Reading mutations in an antibody against an archaeal ASCH domain

The target is an ASCH domain-containing protein from Archaea: MERINFDSEFVERIINGEKITTVRRGIKSYPVGRIVELTANGERFALAKVKKVVVKRVRELTDEDAIRDGFKSREELISALKRIYGDIRDDEFVTVVHFEVVK

The starting binder is an antibody Fv: VH: QVQLVQSGAEVKKPGASVKVSCKASGYTNDILRTNWVRQAPGQGLEWMGWIRPIFGSTNYAQKVQGRVTMTADTSTSTAYMDLRSLRSDDTAVYYCARKRVRDSGKYHRGMAVWGQGTTVTVSS VL: DIVMTQTPLSLSVTPGQPASISCKSSQSLTYFNLYTLLYWYLQKPGQPPQLLIYEVSNRFSGVPDRFSGSGSGTDFTLKISRVEAEDVGIYYCMQLDLVTATFGQGTKVEIK

Predicted structure:
């Protein structure tokens, strides 16, 4: 079963249903329609169905993308991406993975 | 914060269907689940299920599985609960409810925002 | 399905006296060894339910400090240190896991 790992800070937002996406650096594939494990610190905390995968450039991220990712604004999302990935550029690709917790 | 406004009271005969609406106004988004909870006269609260509007995904309580359909129209911020093959014991007040949108950095997982309720009476 | 059992189902209290309501779940409500997803609601006559306590012991915004929640695992308690006339109504515990919700039967609180 495929796994998606999160920093522990995001677990609460996910289990609250306020974070239903994850933004991953680069162009990545995820198994749309299948169940994946959500993990933090090597431990499963949920199962989720992958609903949709969208590739876009960092400059194309919107406030709506940020809200779905558990942030209040695009500025907060971008700040988090820079904290996680370091020097992430506006013209880089990211993969937005939409998921629904099922268990 | 979001407010939930429900459609008006309904009187139905056994075997009919009812569709209750729940419109979100104020600040809202399409990612939070809208729960449906009903309460028969003199009885406790009974969770019926939820819909997550962005995905159209649903989860129904076992007792109403097969008779209920929950839908959402994200363009109007309105959720719907359609209950079919009505029986007299479906007479109840039907509520929609959802968690509060996060504020002040605190997460609240409970159903903090409730509609005013919709009375559905099923009588012959 | 998780079953939520409240006791007592009815409680008559002299004004100013304490009240205590028990809620027992059929399985642990603690997830990831971090979160205990147990909630308390008050439904005043003629009104929708209102959230009192979230995650066992946290008072929701605007809830007076005479309300307190406690418990762990499968056993939970709501306490009202001094019951007032405005506290009349039906109290529900509720579990909310990642996919479903279940209410207890309710406890009707009345003033004597």
């Amino acid at each position: 079963m495929e796994r998606i790992n999160f920093d522990s800070e995001f677990v609460e937002r996910i289990i609250n249903g306020e974070k239903i996406t994850t933004v991953r650096r680069g162009i990545k594939s995820y198994p749309v329609g299948r169940i994946v494990e959500l993990t933090a610190n090597g431990e499963r905390f949920a199962l989720a169905k992958v609903k949709k995968v969208v590739v876009k450039r960092v400059r194309e991220l919107t406030d709506e993308d940020a809200i779905r990712d558990g942030f209040k604004s695009r500025e907060e999302l971008i700040s988090a991406l820079k904290r996680i990935y370091g020097d992430i550029r506006d013209d880089e690709f990211v993969t937005v993975v939409h998921f629904e917790v099922v268990k | 914060q979001v407010q939930l406004v429900q459609s008006g009271a309904e009187v139905k005969k056994p075997g009919a269907s009812v569709k209750v609406s729940c419109k979100a106004s104020g600040y809202t988004n399409d990612i939070l689940r809208t729960n449906w909870v009903r309460q028969a006269p003199g009885q406790g609260l009974e969770w019926m299920g939820w819909i997550r509007p962005i995905f159209g995904s649903t989860n129904y309580a076992q007792k109403v599985q097969g008779r209920v359909t929950m839908t959402a129209d994200t363009s109007t911020s309105t959720a719907y609960m359609d209950l079919r093959s009505l029986r007299s014991d479906d007479t109840a007040v039907y509520y929609c409810a959802r968690k509060r949108v996060r504020d002040s950095g605190k997460y609240h997982r409970g159903m903090a925002v409730w509609g005013q309720g919709t009375t559905v009476t099923v009588s012959s | 399905d998780i079953v939520m059992t409240q006791t007592p189902l009815s409680l008559s209290v002299t004004p100013g006296q304490p009240a205590s309501i028990s809620c027992k779940s059929s399985q642990s409500l603690t997830y990831f060894n971090l979160y205990t997803l147990l909630y308390w609601y008050l439904q005043k006559p003629g009104q929708p339910p209102q959230l009192l306590i979230y995650e066992v012991s946290n008072r929701f915004s605007g809830v007076p400090d005479r309300f307190s929640g406690s418990g762990s695992g499968t056993d939970f308690t709501l306490k009202i240190s001094r019951v007032e006339a405005e506290d009349v109504g039906i109290y529900y515990c509720m579990q909310l896991d990642l996919v479903t919700a279940t209410f207890g039967q309710g406890t009707k609180v009345e003033i004597k």

The site spans target helices at E12–N16 and I67–R68, neighbouring loops including E18 and I20, and strands carrying F45, K51 and H98–K103. Antibody residues are marked heavy-chain or light-chain and numbered sequentially along each chain. All structures and binding effects here come from computation, not laboratory measurement.

Heavy-chain D30 forms a salt bridge with target R68, while heavy-chain F55 lies against target I20, K51 and H98–E100. How would D30T/F55L change the interaction? It is predicted to weaken it. Threonine makes no lasting contact and leucine reaches only I20, so the lost charge, the lost ring or both may be responsible.

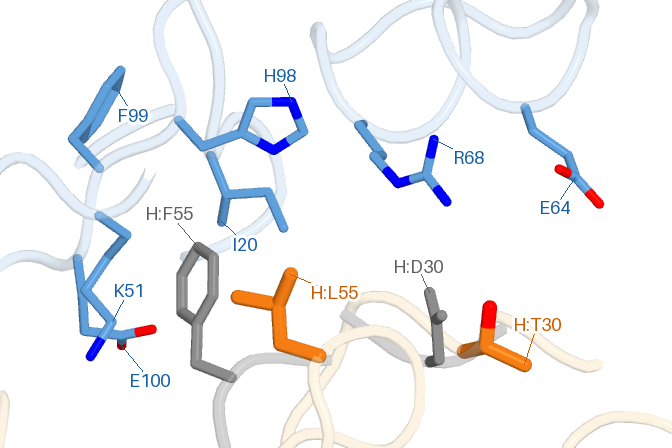
Heavy-chain D30T/F55L near target I20, R68 and H98, with old side chains gray, new ones orange and target residues blue. The close-ups each come from a single predicted structure, whose polar contacts are dashed; some don't hold up in repeat predictions, and the text doesn't count them.

Light-chain Y35 rests on target E12 and I15, and light-chain L37 has no stable contact. Would you expect Y35F/L37F to loosen the hold? No, the predicted hold tightens, and this mutant becomes the running best. Both phenylalanines touch I15, and F35 keeps E12 while adding target V11. Together they probably give this hydrophobic patch better cover.

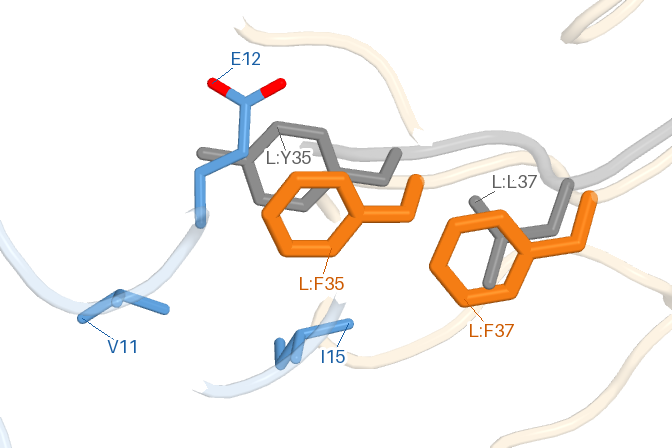
Light-chain Y35F/L37F beside target V11, E12 and I15.

Heavy-chain I31 sits against target E18, I20 and R68, and heavy-chain F55 covers I20 and the H98 strand. Does the binder attach better after I31Y/F55I? No, it is predicted to attach far less well. No reliable bound arrangement emerges, so crowding by tyrosine and loss of the flat ring at 55 are only possibilities.

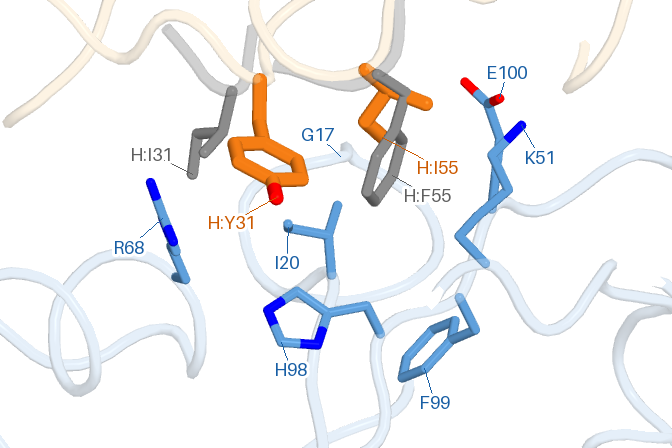
Heavy-chain I31Y/F55I laid onto the earlier design's pose, near target I20, R68 and H98.

Heavy-chain S57 hydrogen-bonds to target E100. How should S57G rank against the running best? Far below it in predicted binding. Glycine has no hydroxyl to offer the carboxylate and makes no steady contact. It may also leave CDR-H2 more flexible.

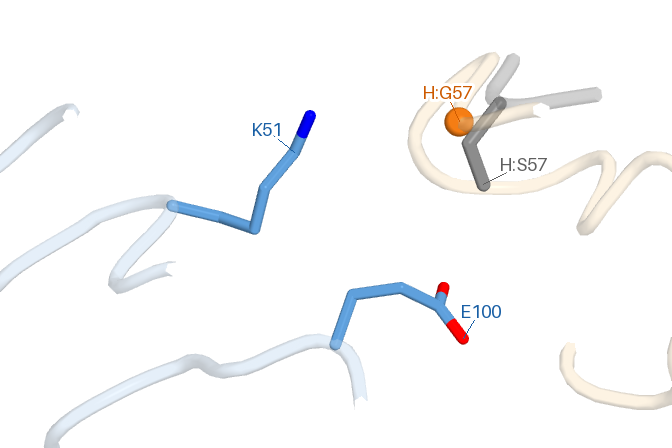
Heavy-chain S57G near target K51 and E100.

Heavy-chain Y107, in CDR-H3, makes a backbone hydrogen bond to target E12. What would Y107W do to the interaction? It likely leaves predicted binding unchanged, and tyrosine stays. Tryptophan lies across target E12, R13, N16 and E18, a polar surface that seems to accommodate either ring.

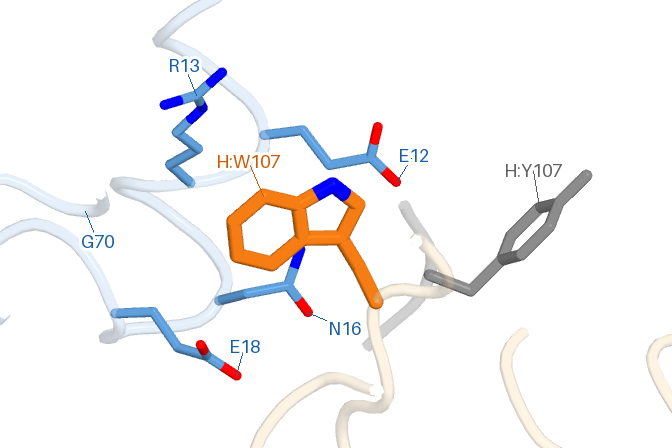
Heavy-chain Y107W beside target E12, R13, N16 and E18.

Heavy-chain R52 pairs with target E100. Heavy-chain R102 pairs with target E18 and bonds to the G70 backbone, though it sits near the like-charged R13. Would R52K/R102Y loosen the hold? Yes, the modelled hold loosens greatly. Lysine keeps the E100 salt bridge and adds the target V101 backbone, but tyrosine only leans on target K72. Losing R102's polar contacts is a plausible cause, though lysine may contribute.

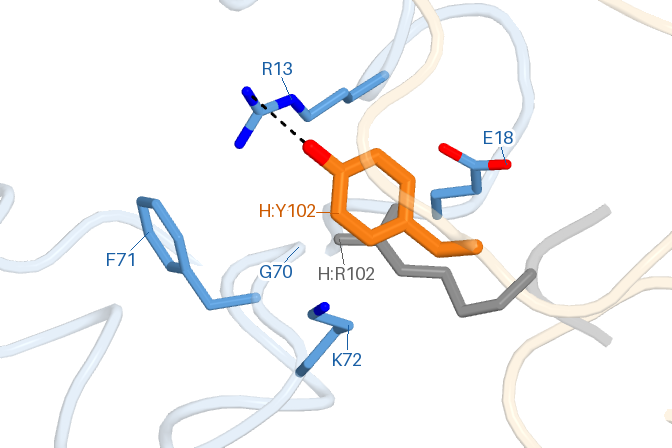
Heavy-chain R102Y near target R13, E18, G70 and K72.

Heavy-chain V101 has no consistent target contact. Could the binder attach better after V101R? Yes, it is predicted to, and the mutation is carried forward. Arginine reaches target I67, and heavy-chain R33 regains a hydrogen bond to the target V101 backbone. The longer side chain probably spans a gap that valine cannot.

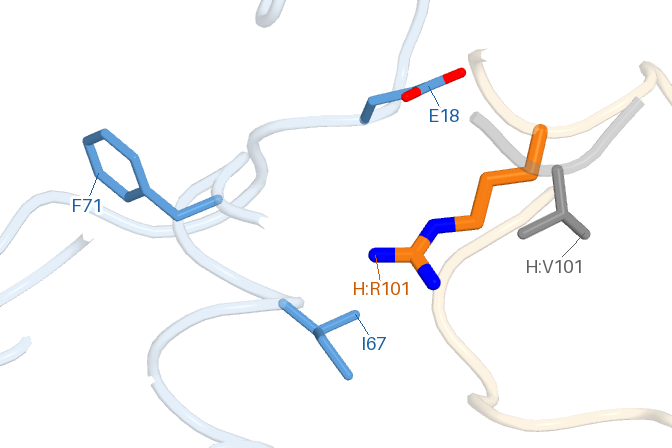
Heavy-chain V101R near target E18, I67 and F71.

Heavy-chain F55 contacts target I20, K51 and H98–E100, whereas light-chain L34 makes no lasting contact. Where should heavy-chain F55Y with light-chain L34R rank? Level with the running best in predicted binding, so neither is adopted. Tyrosine hydrogen-bonds to H98 and the I20 backbone but gives up F99 and E100, while arginine grazes target V11. Gains and losses may cancel.

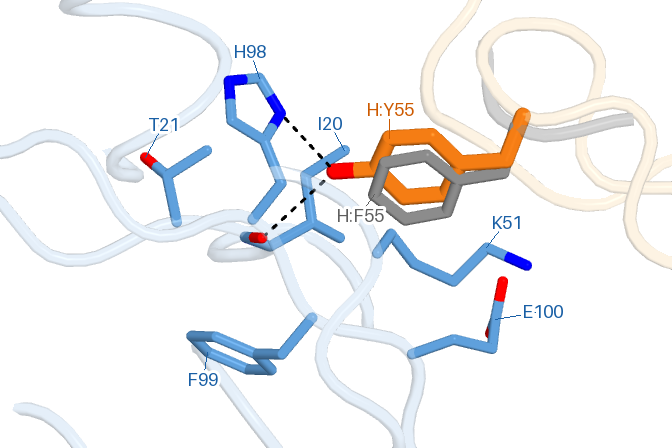
Heavy-chain F55Y among target I20, K51 and H98–E100.

Heavy-chain I54 touches target I20 and R68, and light-chain L98 touches target I15 and V101. How would I54W/L98E change the interaction? It is predicted to weaken it sharply. Tryptophan adds target H98, and glutamate trades I15 for V102 and K103, but heavy-chain R33 loses its bonds to target E100 and V101. Extra bulk, or charge in a hydrophobic spot, may disturb the fit.

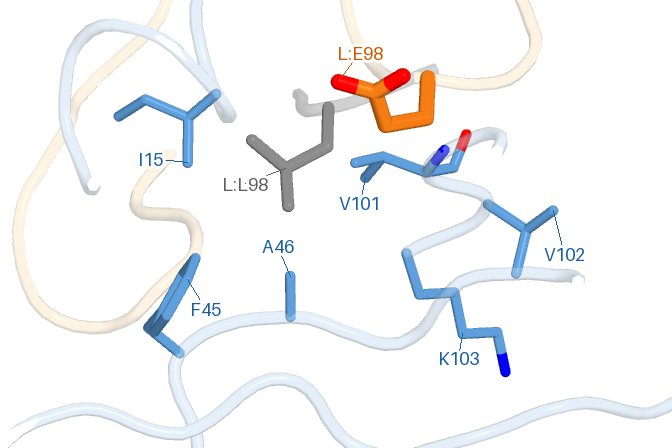
Light-chain L98E near target I15 and V101–K103.

Heavy-chain R101 rests on target I67, and light-chain F35 on target E12 and I15. Would you expect R101V/F35Y to loosen the hold? Yes, the computed hold loosens. Valine no longer reaches I67, and tyrosine keeps only I15. This fits the earlier gain from arginine, without showing how much the restored hydroxyl matters.

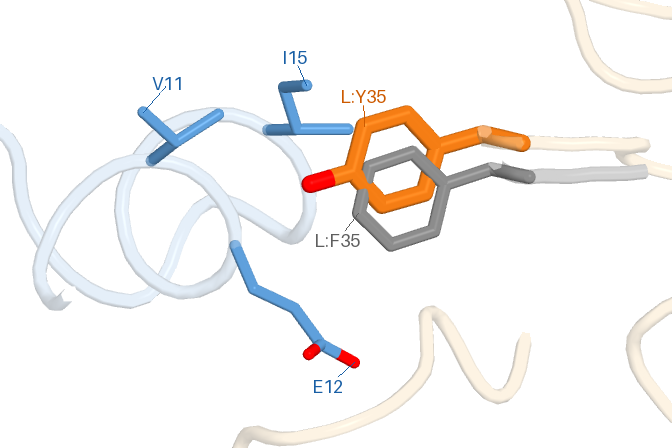
Light-chain F35Y beside target V11, E12 and I15.

Heavy-chain I31 nestles among target E18, I20, I67 and R68. Does the binder attach better after I31L? No, predicted attachment is far poorer. Leucine touches the same residues, yet heavy-chain R33 and W50 lose target E100, and R33 also loses the target V101 backbone. Isoleucine's branching close to the backbone may set how these loops sit.

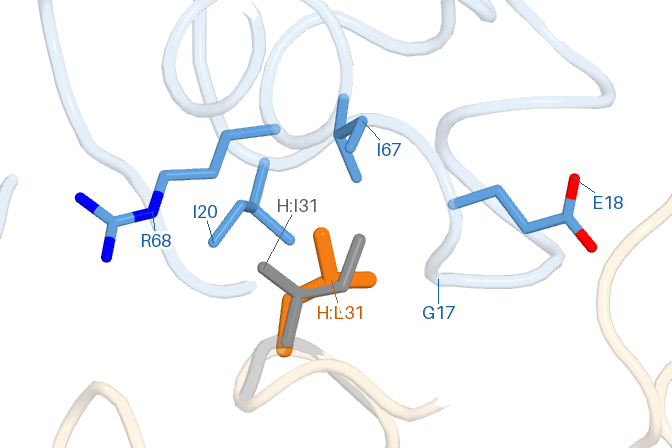
Heavy-chain I31L among target E18, I20, I67 and R68.

Heavy-chain K99 forms a salt bridge with target E18, and heavy-chain H108 just brushes target N16. How should K99Q/H108V rank? Below the running best in predicted binding. Glutamine bonds to the N16 backbone instead, valine has no stable contact, and heavy-chain R102 loses its backbone bond to E18. Reduced pairing with E18 is the likeliest explanation, though the mutations are not separated.

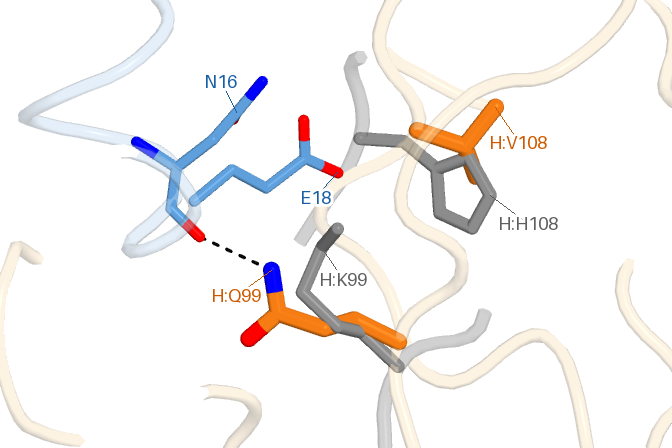
Heavy-chain K99Q/H108V near target N16 and E18.

Heavy-chain D30 now only skims target R68. What would D30N do to the interaction? The prediction shows little change, and aspartate stays. Asparagine makes no steady contact, which suggests that the charge here contributes little in this design.

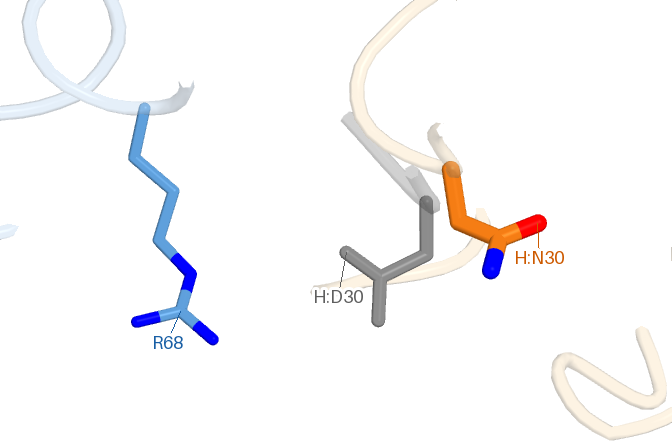
Heavy-chain D30N near target R68.

Heavy-chain R33 engages target E100 and the V101 backbone, while light-chain F37 lies on target I15. Would R33D/F37Y loosen the hold? Yes, it is predicted to loosen greatly. No dependable bound structure is found. Aspartate would face E100 with a like charge, a probable penalty, and the tyrosine hydroxyl may also suit I15 poorly.

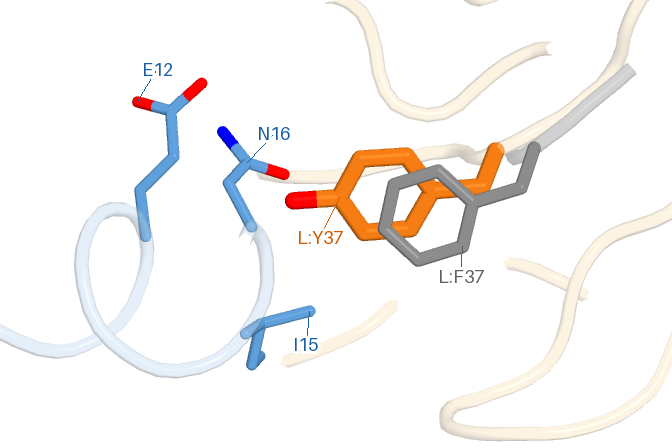
Light-chain F37Y near target E12, I15 and N16.

Heavy-chain I54 lies against target I20 and R68. Could the binder attach better after I54L? No, it is predicted to attach less well. Leucine keeps only R68, and heavy-chain W50 and R52 stop packing against target E100. A changed shape may shift CDR-H2, at a cost that a restored salt bridge between heavy-chain D30 and R68 does not repay.

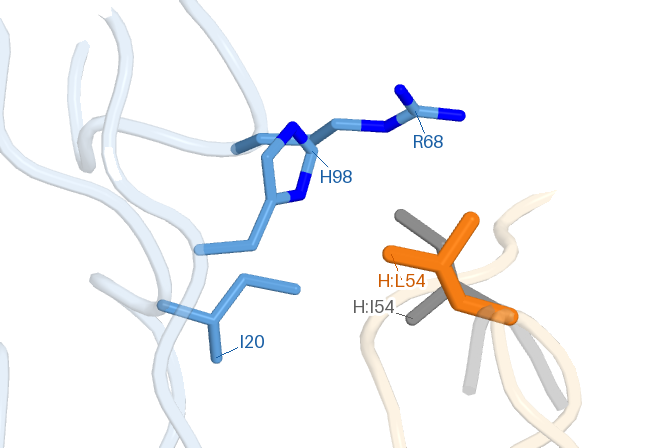
Heavy-chain I54L near target I20, R68 and H98.

Heavy-chain T34 has no regular target contact, and heavy-chain F55 covers target I20, K51 and H98–E100. Where should T34I/F55Y rank? Above the running best in predicted binding, so both are kept. Tyrosine again hydrogen-bonds to H98 and the I20 backbone, while isoleucine stays off the target and might support CDR-H1 from within. Since F55Y brought no net gain alongside light-chain L34R, neither mutation can take sole credit.

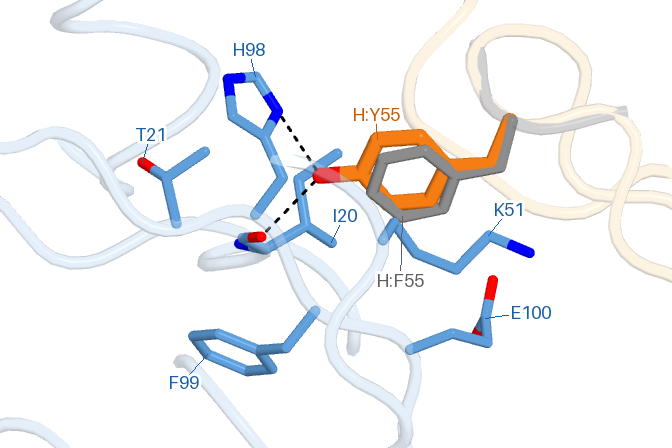
Heavy-chain F55Y beside target I20, T21, K51 and H98.

The best design overall carries heavy-chain T34I/F55Y/V101R and light-chain Y35F/L37F. It has a confidently modelled interface and is predicted to bind far better than the start: VH: QVQLVQSGAEVKKPGASVKVSCKASGYTNDILRINWVRQAPGQGLEWMGWIRPIYGSTNYAQKVQGRVTMTADTSTSTAYMDLRSLRSDDTAVYYCARKRRRDSGKYHRGMAVWGQGTTVTVSS VL: DIVMTQTPLSLSVTPGQPASISCKSSQSLTYFNLFTFLYWYLQKPGQPPQLLIYEVSNRFSGVPDRFSGSGSGTDFTLKISRVEAEDVGIYYCMQLDLVTATFGQGTKVEIK

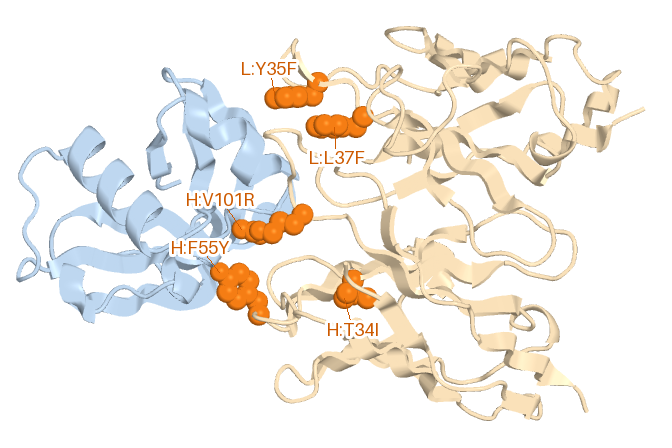
The final complex, with the target pale blue, the binder pale orange and side chains that differ from the start as orange spheres.

What does this target want from a binder? The predictions favor positive and hydrogen-bonding side chains at its glutamates: heavy-chain R33, R52 and S57 around target E100, and heavy-chain K99 and R102 near target E18. They favor hydrophobic cover for target I15, supplied by light-chain F35, F37 and L98. Around target I20, I67 and R68, they prefer isoleucine at heavy-chain 31 and 54, an aromatic ring at heavy-chain 55, and the reach of arginine at heavy-chain 101. Heavy-chain 30 and 107 each tolerate a similar residue.

The clearest changes to avoid, by these predictions, are replacing either of those isoleucines with leucine and removing the hydroxyl at heavy-chain 57. Paired mutations also caution against acids facing target E100 or I15, against losing positive charge near target E18, and against a non-aromatic residue at heavy-chain 55.